Researcher: The site on this phosphoglycolate phosphatase mixes greasy side chains with charges of both signs and exposed backbone. How does a small binder cover the nonpolar parts while satisfying the polar ones?

The target is MNDAGKILNTHTALIFDLDGTLINTEPDIRRALNDALKQCGFEPMPAQMPVPNMHATLGDIVSAVMESQRIPAAAMPDLLDAYANYYRDNGHVDAQLYPGVLAFLNKQQQRGCVMAVCTNKIRKDALRVLAHCEILPFFGSVVGGDTAVHPKPHPAPLLQVLQEISRVPQEAVFVGDTYVDALCASQVNMDFVHHEAGYGGEKVFEYPASARFMSYRDLLQV

The starting 65-residue minibinder is MDFSFSSEDAKRMIRRFLAHPDKLQARLLAEFLIDEFGLDDEFPREGWTREEYKEILKKLLEKME

Here is the predicted structure of the unmutated complex.
Amino acid sequence: MNDAGKILNTHTALIFDLDGTLINTEPDIRRALNDALKQCGFEPMPAQMPVPNMHATLGDIVSAVMESQRIPAAAMPDLLDAYANYYRDNGHVDAQLYPGVLAFLNKQQQRGCVMAVCTNKIRKDALRVLAHCEILPFFGSVVGGDTAVHPKPHPAPLLQVLQEISRVPQEAVFVGDTYVDALCASQVNMDFVHHEAGYGGEKVFEYPASARFMSYRDLLQV
Amino acid sequence: MDFSFSSEDAKRMIRRFLAHPDKLQARLLAEFLIDEFGLDDEFPREGWTREEYKEILKKLLEKME
């Protein structure tokens, strides 16, 4: 049994990031961004460029793309509208659960674990992608980047999740993929477990984690 | 408008919940479907209990069939 399996299978509450933790959303976000750029008369992101700031709010992601492509700041409102219109018209067709997530969530629900989502994604979009992937009913709380007074790594969104599920930090584990998740959890003295297949790169390893895992499939063997 | 979520998608999600009603959370699913299908007038937000949310899901399924 790996250390992540021991921790995640014994706590009474699990709180998850969404992008890069439950759902591989980068291809979905990339397509929405490129469609928005095209609709507003701009070039798509270069094929080699990863979507920047996957840990951040949509505004920060769009700003980083605009800076890299020298797009005038005045285009921001039109780009945000086009991005929202893409999802209204297309849904989340390119978003997929990481392997083993569904089986893992079923296992935790069967043992009576309370589960929630804490994400910097806009709450409405989080609900839609969770519903698209058919995992929304597992969660008792979904807090988005626009739900609390500040997004992660500020502790407010995580504290709001804890309040909504009636748990204290020591009863819960935060599962995430970027340094923003690690830092957010540390500020409330919550254990952090790192999903290594997400978007955290090298920076997340500069932050302590109670355990790290590559695949949810490995968590099912115990 | 809501091409992301058809009545068939909604029915599938509700049926999955109803197969495991003691293990899954009705509230977020019910609230999400009410919002996505514009059903607030028929199902107003009233601080519903867990059991009332389960009944709302059953009524939504009937409505979509």

Modeller: All structures and binding effects discussed here are computed, not measured in a laboratory. Initially, the binder's second helix lays L28 and F32 on a patch around target L136. Its first helix offers R12 and R16 to target E134, and the loop between them runs past target Q109 and P137.

Researcher: What does K23R do in that loop?

Modeller: It is predicted to be tolerated, ranking about level with the start. Arginine still rests against target Q109 but lacks the lysine's backbone hydrogen bond to it. The working design stays unchanged.

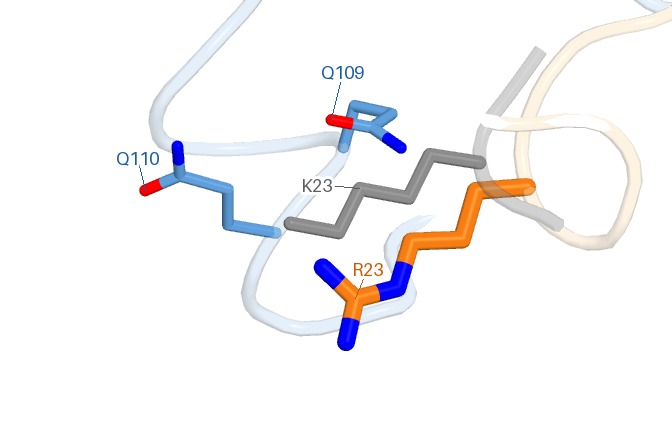
K23R beside target Q109 and Q110, with the old side chain gray, the new one orange and target residues blue. Here and below, any dashes link polar atoms that lie close in one sampled model; the text goes by what most predictions agree on, which may be fewer bonds.

Researcher: And K23R with F5L, near the binder's N-terminus?

Modeller: The ranking is again much the same, and neither change is kept. Leucine gives up the phenylalanine's packing on target R128, A131 and H132, while binder F3 gains a backbone hydrogen bond to target R88. That ring seems dispensable here.

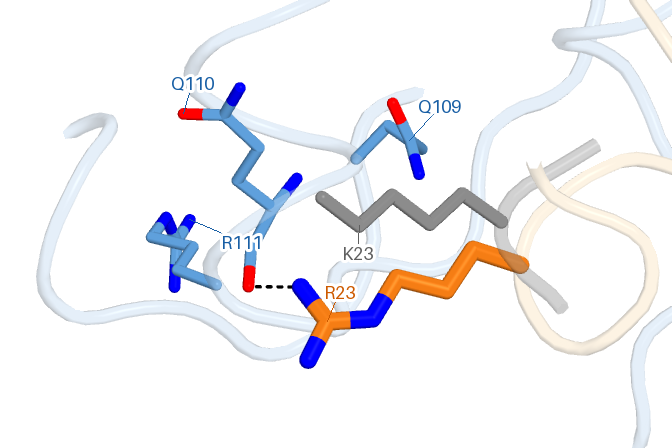
K23R with target Q109, Q110 and R111.

Researcher: What about L24D in the loop and F32A in the second helix?

Modeller: This variant ranks far worse, with no reliable placement on the target. Binder L24 had lain against target P137 and F138, and F32 against L127, R128, A131 and L136. Adding a charge and removing a ring plausibly spoil the nonpolar fit, though their shares cannot be separated.

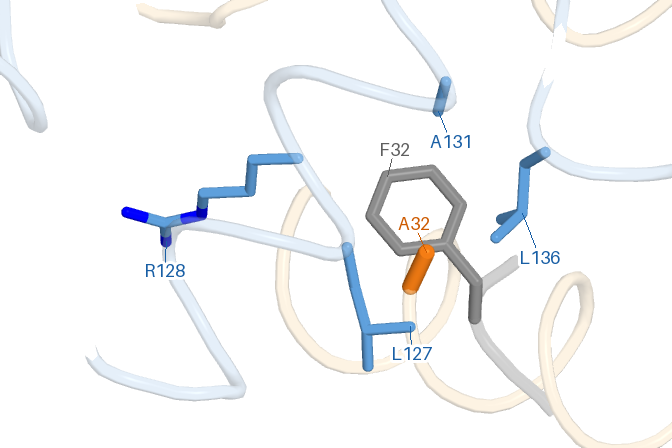
F32A with target L127, R128, A131 and L136.

Researcher: Suppose those positions take L24V and F32M?

Modeller: That is predicted to be severely damaging, and the binding arrangement is again uncertain. Both replacements are hydrophobic, so greasiness alone appears insufficient. Valine is shorter than leucine, and flexible methionine lacks a flat aromatic face.

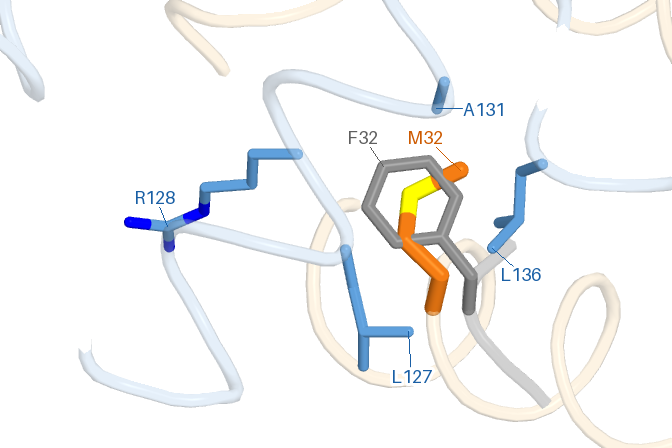
F32M with target L127, R128, A131 and L136.

Researcher: How does L24G fare with R12Y in the first helix?

Modeller: It scores below the working design, with no trustworthy bound structure. Tyrosine cannot reproduce the salt bridge from binder R12 to target E134, and glycine has no side chain for target P137 and F138. Either loss could matter.

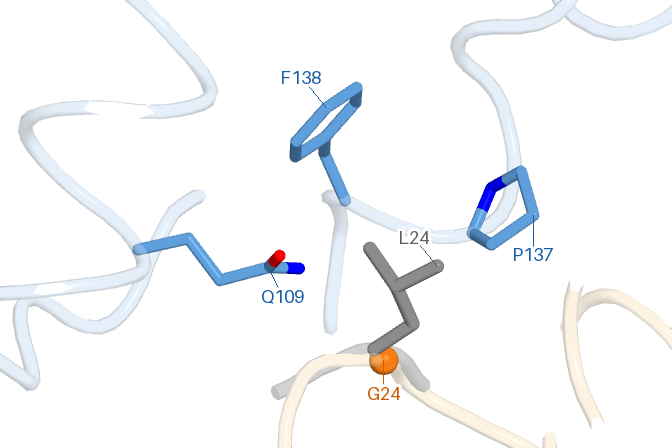
L24G with target Q109, P137 and F138.

Researcher: What happens with K23R and Q25T, both in the loop?

Modeller: They are predicted to be tolerated, without earning a place. Binder R23 now hydrogen-bonds to the backbone of target Q109 and Q110. T25 keeps the glutamine's packing on target F139 and G140 but loses its packing and backbone bond with P137. Gains and losses may cancel.

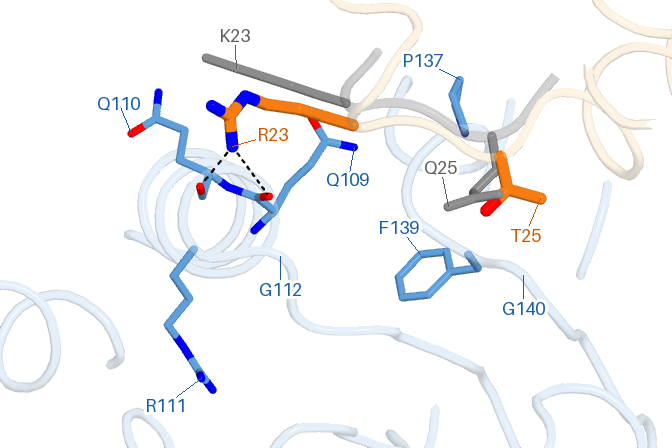
Q25T and K23R with target Q109, Q110, P137, F139 and G140.

Researcher: And K54A, in the third helix?

Modeller: It ranks better and becomes the working design. Neither lysine nor alanine steadily touches the target, so any benefit is presumably indirect, perhaps through alanine's preference for helices. Elsewhere, binder F3 gains a backbone bond to target R88 and packs on N90 and G91, while binder L24 leaves target P137 and F138.

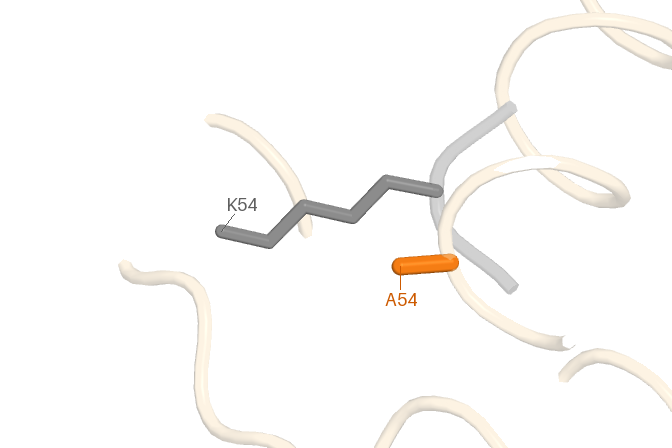
K54A, with no target residue near enough to draw.

Researcher: What of Q25E in the loop with L28F in the second helix?

Modeller: The pair is expected to reduce affinity sharply, and no dependable pose emerges. In the working design, Q25 hydrogen-bonds to the backbone of target P137 and F138, and L28 sits against target L127, L136, F139 and S141. Glutamate's side chain cannot donate to backbone carbonyls, and phenylalanine may be too bulky.

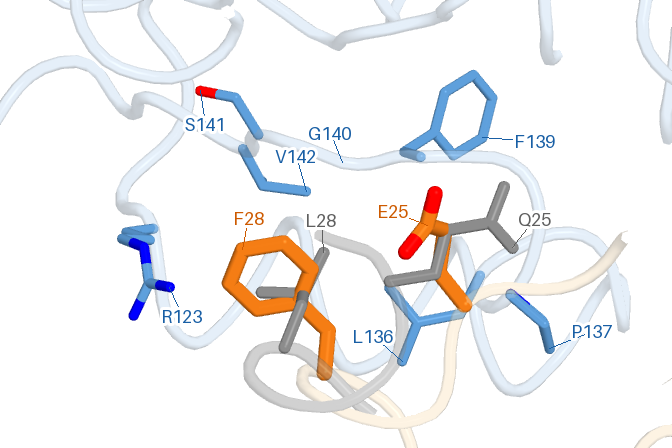
L28F and Q25E with target L136, P137, F139, G140 and S141.

Researcher: How about D2G, in the N-terminal tail?

Modeller: It is predicted to diminish binding. The aspartate packs against target R88 and forms a salt bridge with it, whereas glycine only grazes R88 and D89. That attraction apparently outweighs the nearby like charge of D89, though glycine may also loosen the tail.

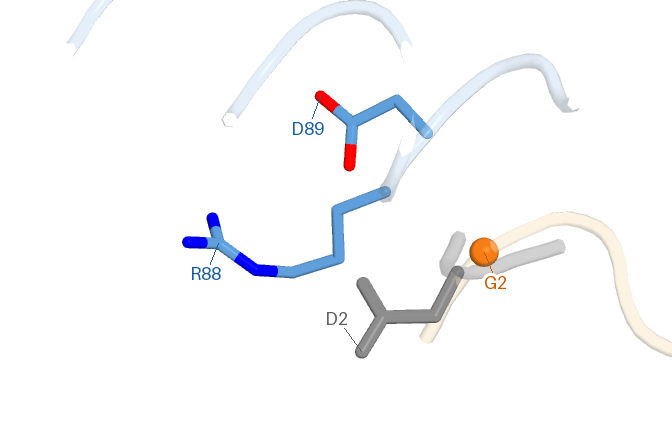
D2G with target R88 and D89.

Researcher: And H20Y, just after the first helix?

Modeller: It scores about even with the working design and is not adopted. Histidine leans on target Q109, and the larger tyrosine also reaches Q110. Covering more of this polar edge brings no evident benefit.

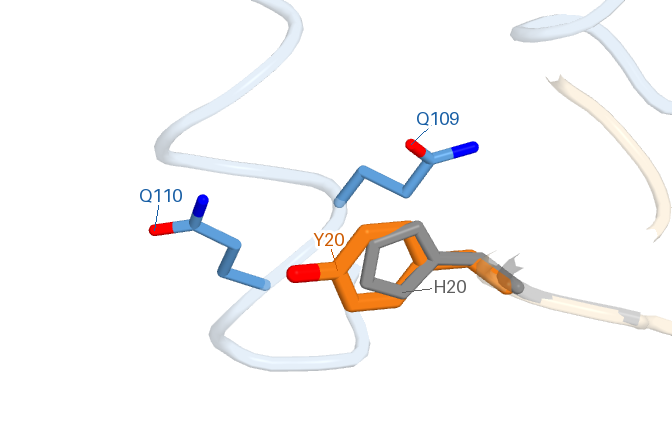
H20Y with target Q109 and Q110.

Researcher: What do F32H and E36S do in the second helix?

Modeller: Together they score far below the working design. Histidine still meets target L127, R128 and L136, but misses A131 and brings polar atoms to a largely nonpolar patch. Serine gives up the glutamate's packing and salt bridge with target R128. Both may contribute.

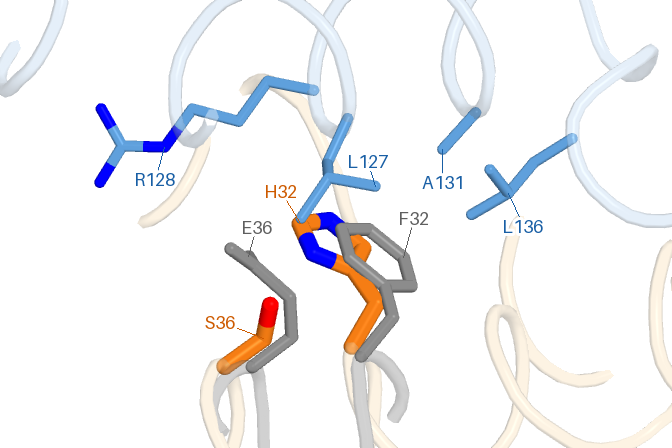
F32H and E36S with target L127, R128, A131 and L136.

Researcher: What about D9S and F17Y, in the first helix?

Modeller: They are predicted to boost binding, and both join K54A in the working design. Binder D9 had no steady contact, but serine hydrogen-bonds to target E134, a more natural partner for a hydroxyl than for another acid. Position 17 only brushes target P137 with either ring. Serine offers the clearer explanation, though it is not tested alone.

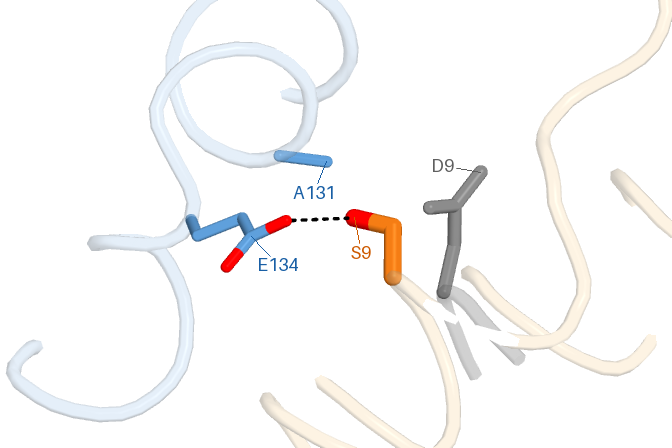
D9S with target A131 and E134.

Researcher: And I56K, in the third helix?

Modeller: That variant ranks far worse. Neither residue has a steady target contact, so local interactions do not explain it. Isoleucine may support the binder's own core, where a charge would be costly. Binder F3 also loses its hold on target R88, N90 and G91.

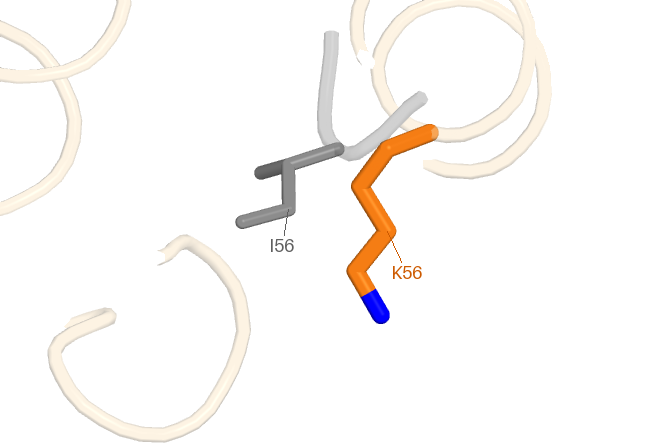
I56K, with no target residue near enough to draw.

Researcher: How does M13F in the first helix fare with E36S?

Modeller: The combination is expected to reduce affinity. Phenylalanine touches the same target residues as methionine, A131, E134 and P137, while serine again forfeits the salt bridge to target R128. That loss is a likely cause, but the stiffer ring could also disturb the fit, since binder Q25 and L29 lose packing on target P137.

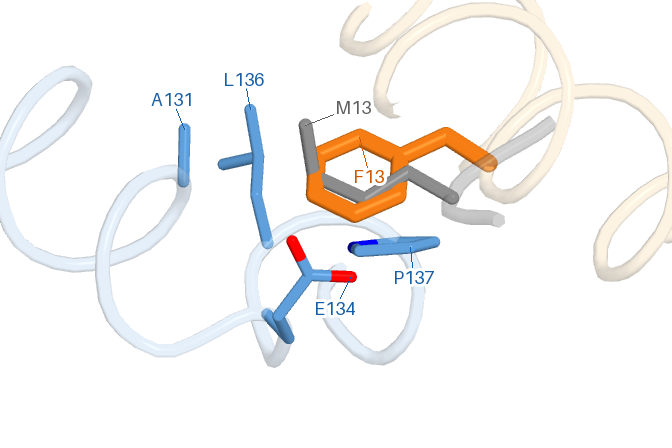
M13F with target A131, E134, L136 and P137.

Researcher: What about R16H in the first helix and L28V in the second?

Modeller: These are predicted to be advantageous, and both are carried forward. Histidine keeps the arginine's packing on target P137 and F138, trading a hydrogen bond to the E134 backbone for one to Q109. Binder H20 also bonds to target Q109. Valine retains target L136 and picks up G140, but releases L127, F139 and V142. The smaller side chains may let the binder settle differently, although neither can be credited alone.

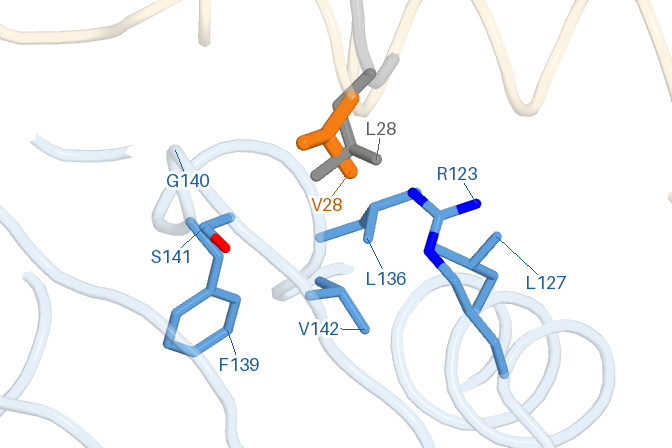
L28V with target L127, L136, F139, G140 and V142.

Researcher: And M13E in the first helix with R27I in the second?

Modeller: The prediction is heavily damaging. Glutamate loses the methionine's packing on target A131 and puts an acid beside target E134. Isoleucine makes no lasting contact, whereas binder R27 had a salt bridge to target E164 and a hydrogen bond to the G140 backbone, despite the like charge of R123 nearby. Both changes look chemically mismatched.

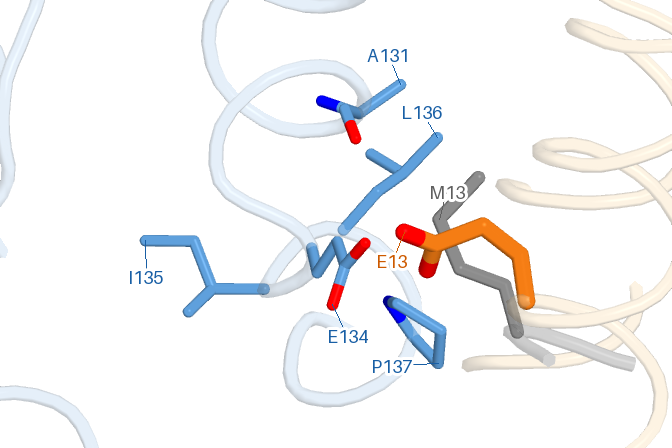
M13E with target A131, E134 and P137.

Researcher: What do M1H in the tail and E31Y in the second helix do?

Modeller: They rank worse and are set aside. Position 1 scarcely meets target D89 either way, and tyrosine loses the glutamate's faint contact with target R123. Those small differences explain little, but binder H16 and H20 also lose their hydrogen bonds to target Q109, suggesting a wider shift.

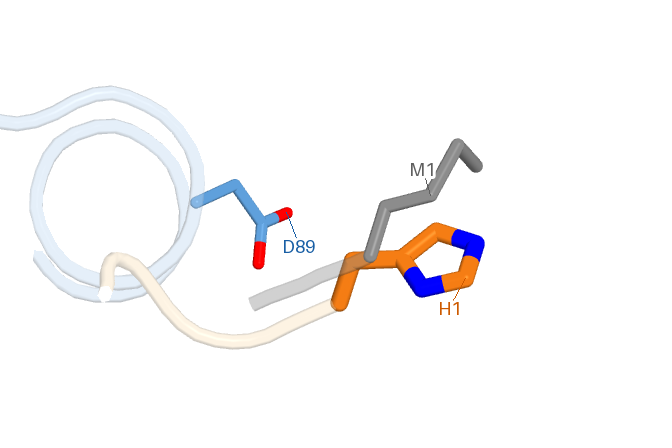
M1H with target D89.

Researcher: Which design comes out best overall?

Modeller: The one carrying D9S, R16H, F17Y, L28V and K54A. It ranks far better than the start, and its interface is predicted with confidence.

Its sequence is MDFSFSSESAKRMIRHYLAHPDKLQARVLAEFLIDEFGLDDEFPREGWTREEYAEILKKLLEKME

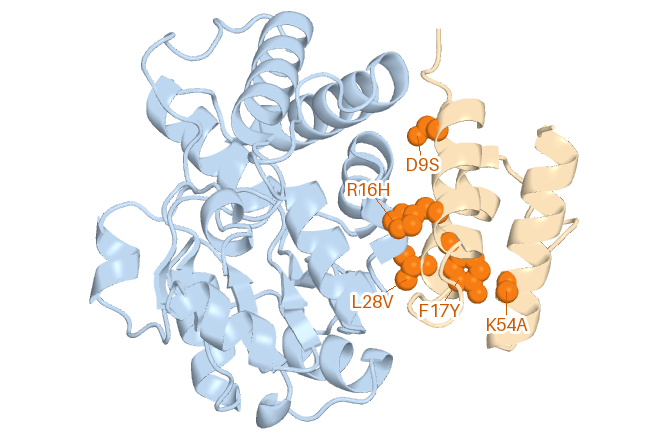
The final complex, with the target pale blue, the binder pale orange and side chains that differ from the start as orange spheres.

Researcher: So what does this target want from a binder?

Modeller: The predictions favor a fitted nonpolar center: phenylalanine at binder position 32 against target L127, R128, A131 and L136, a compact aliphatic residue at 28, methionine at 13 over target A131 and P137, and leucine at 24 near target F138. These preferences are inferred from paired changes.

Around that center, they favor complementary charges, with binder D2 facing target R88, E36 facing R128, R12 facing E134 and R27 facing E164. Hydrogen-bonding residues complete the rim, with binder S9 at target E134, and H16 and H20 at target Q109. Binder positions 5, 20 and 23 accept the alternatives tried, while away from the interface, alanine at 54 and isoleucine at 56 are preferred.

The predictions argue against replacing the ring at 32, combining a bulky residue at 28 with an acid at 25, placing an acid at 13, stripping away salt bridges, or putting a positive charge at 56.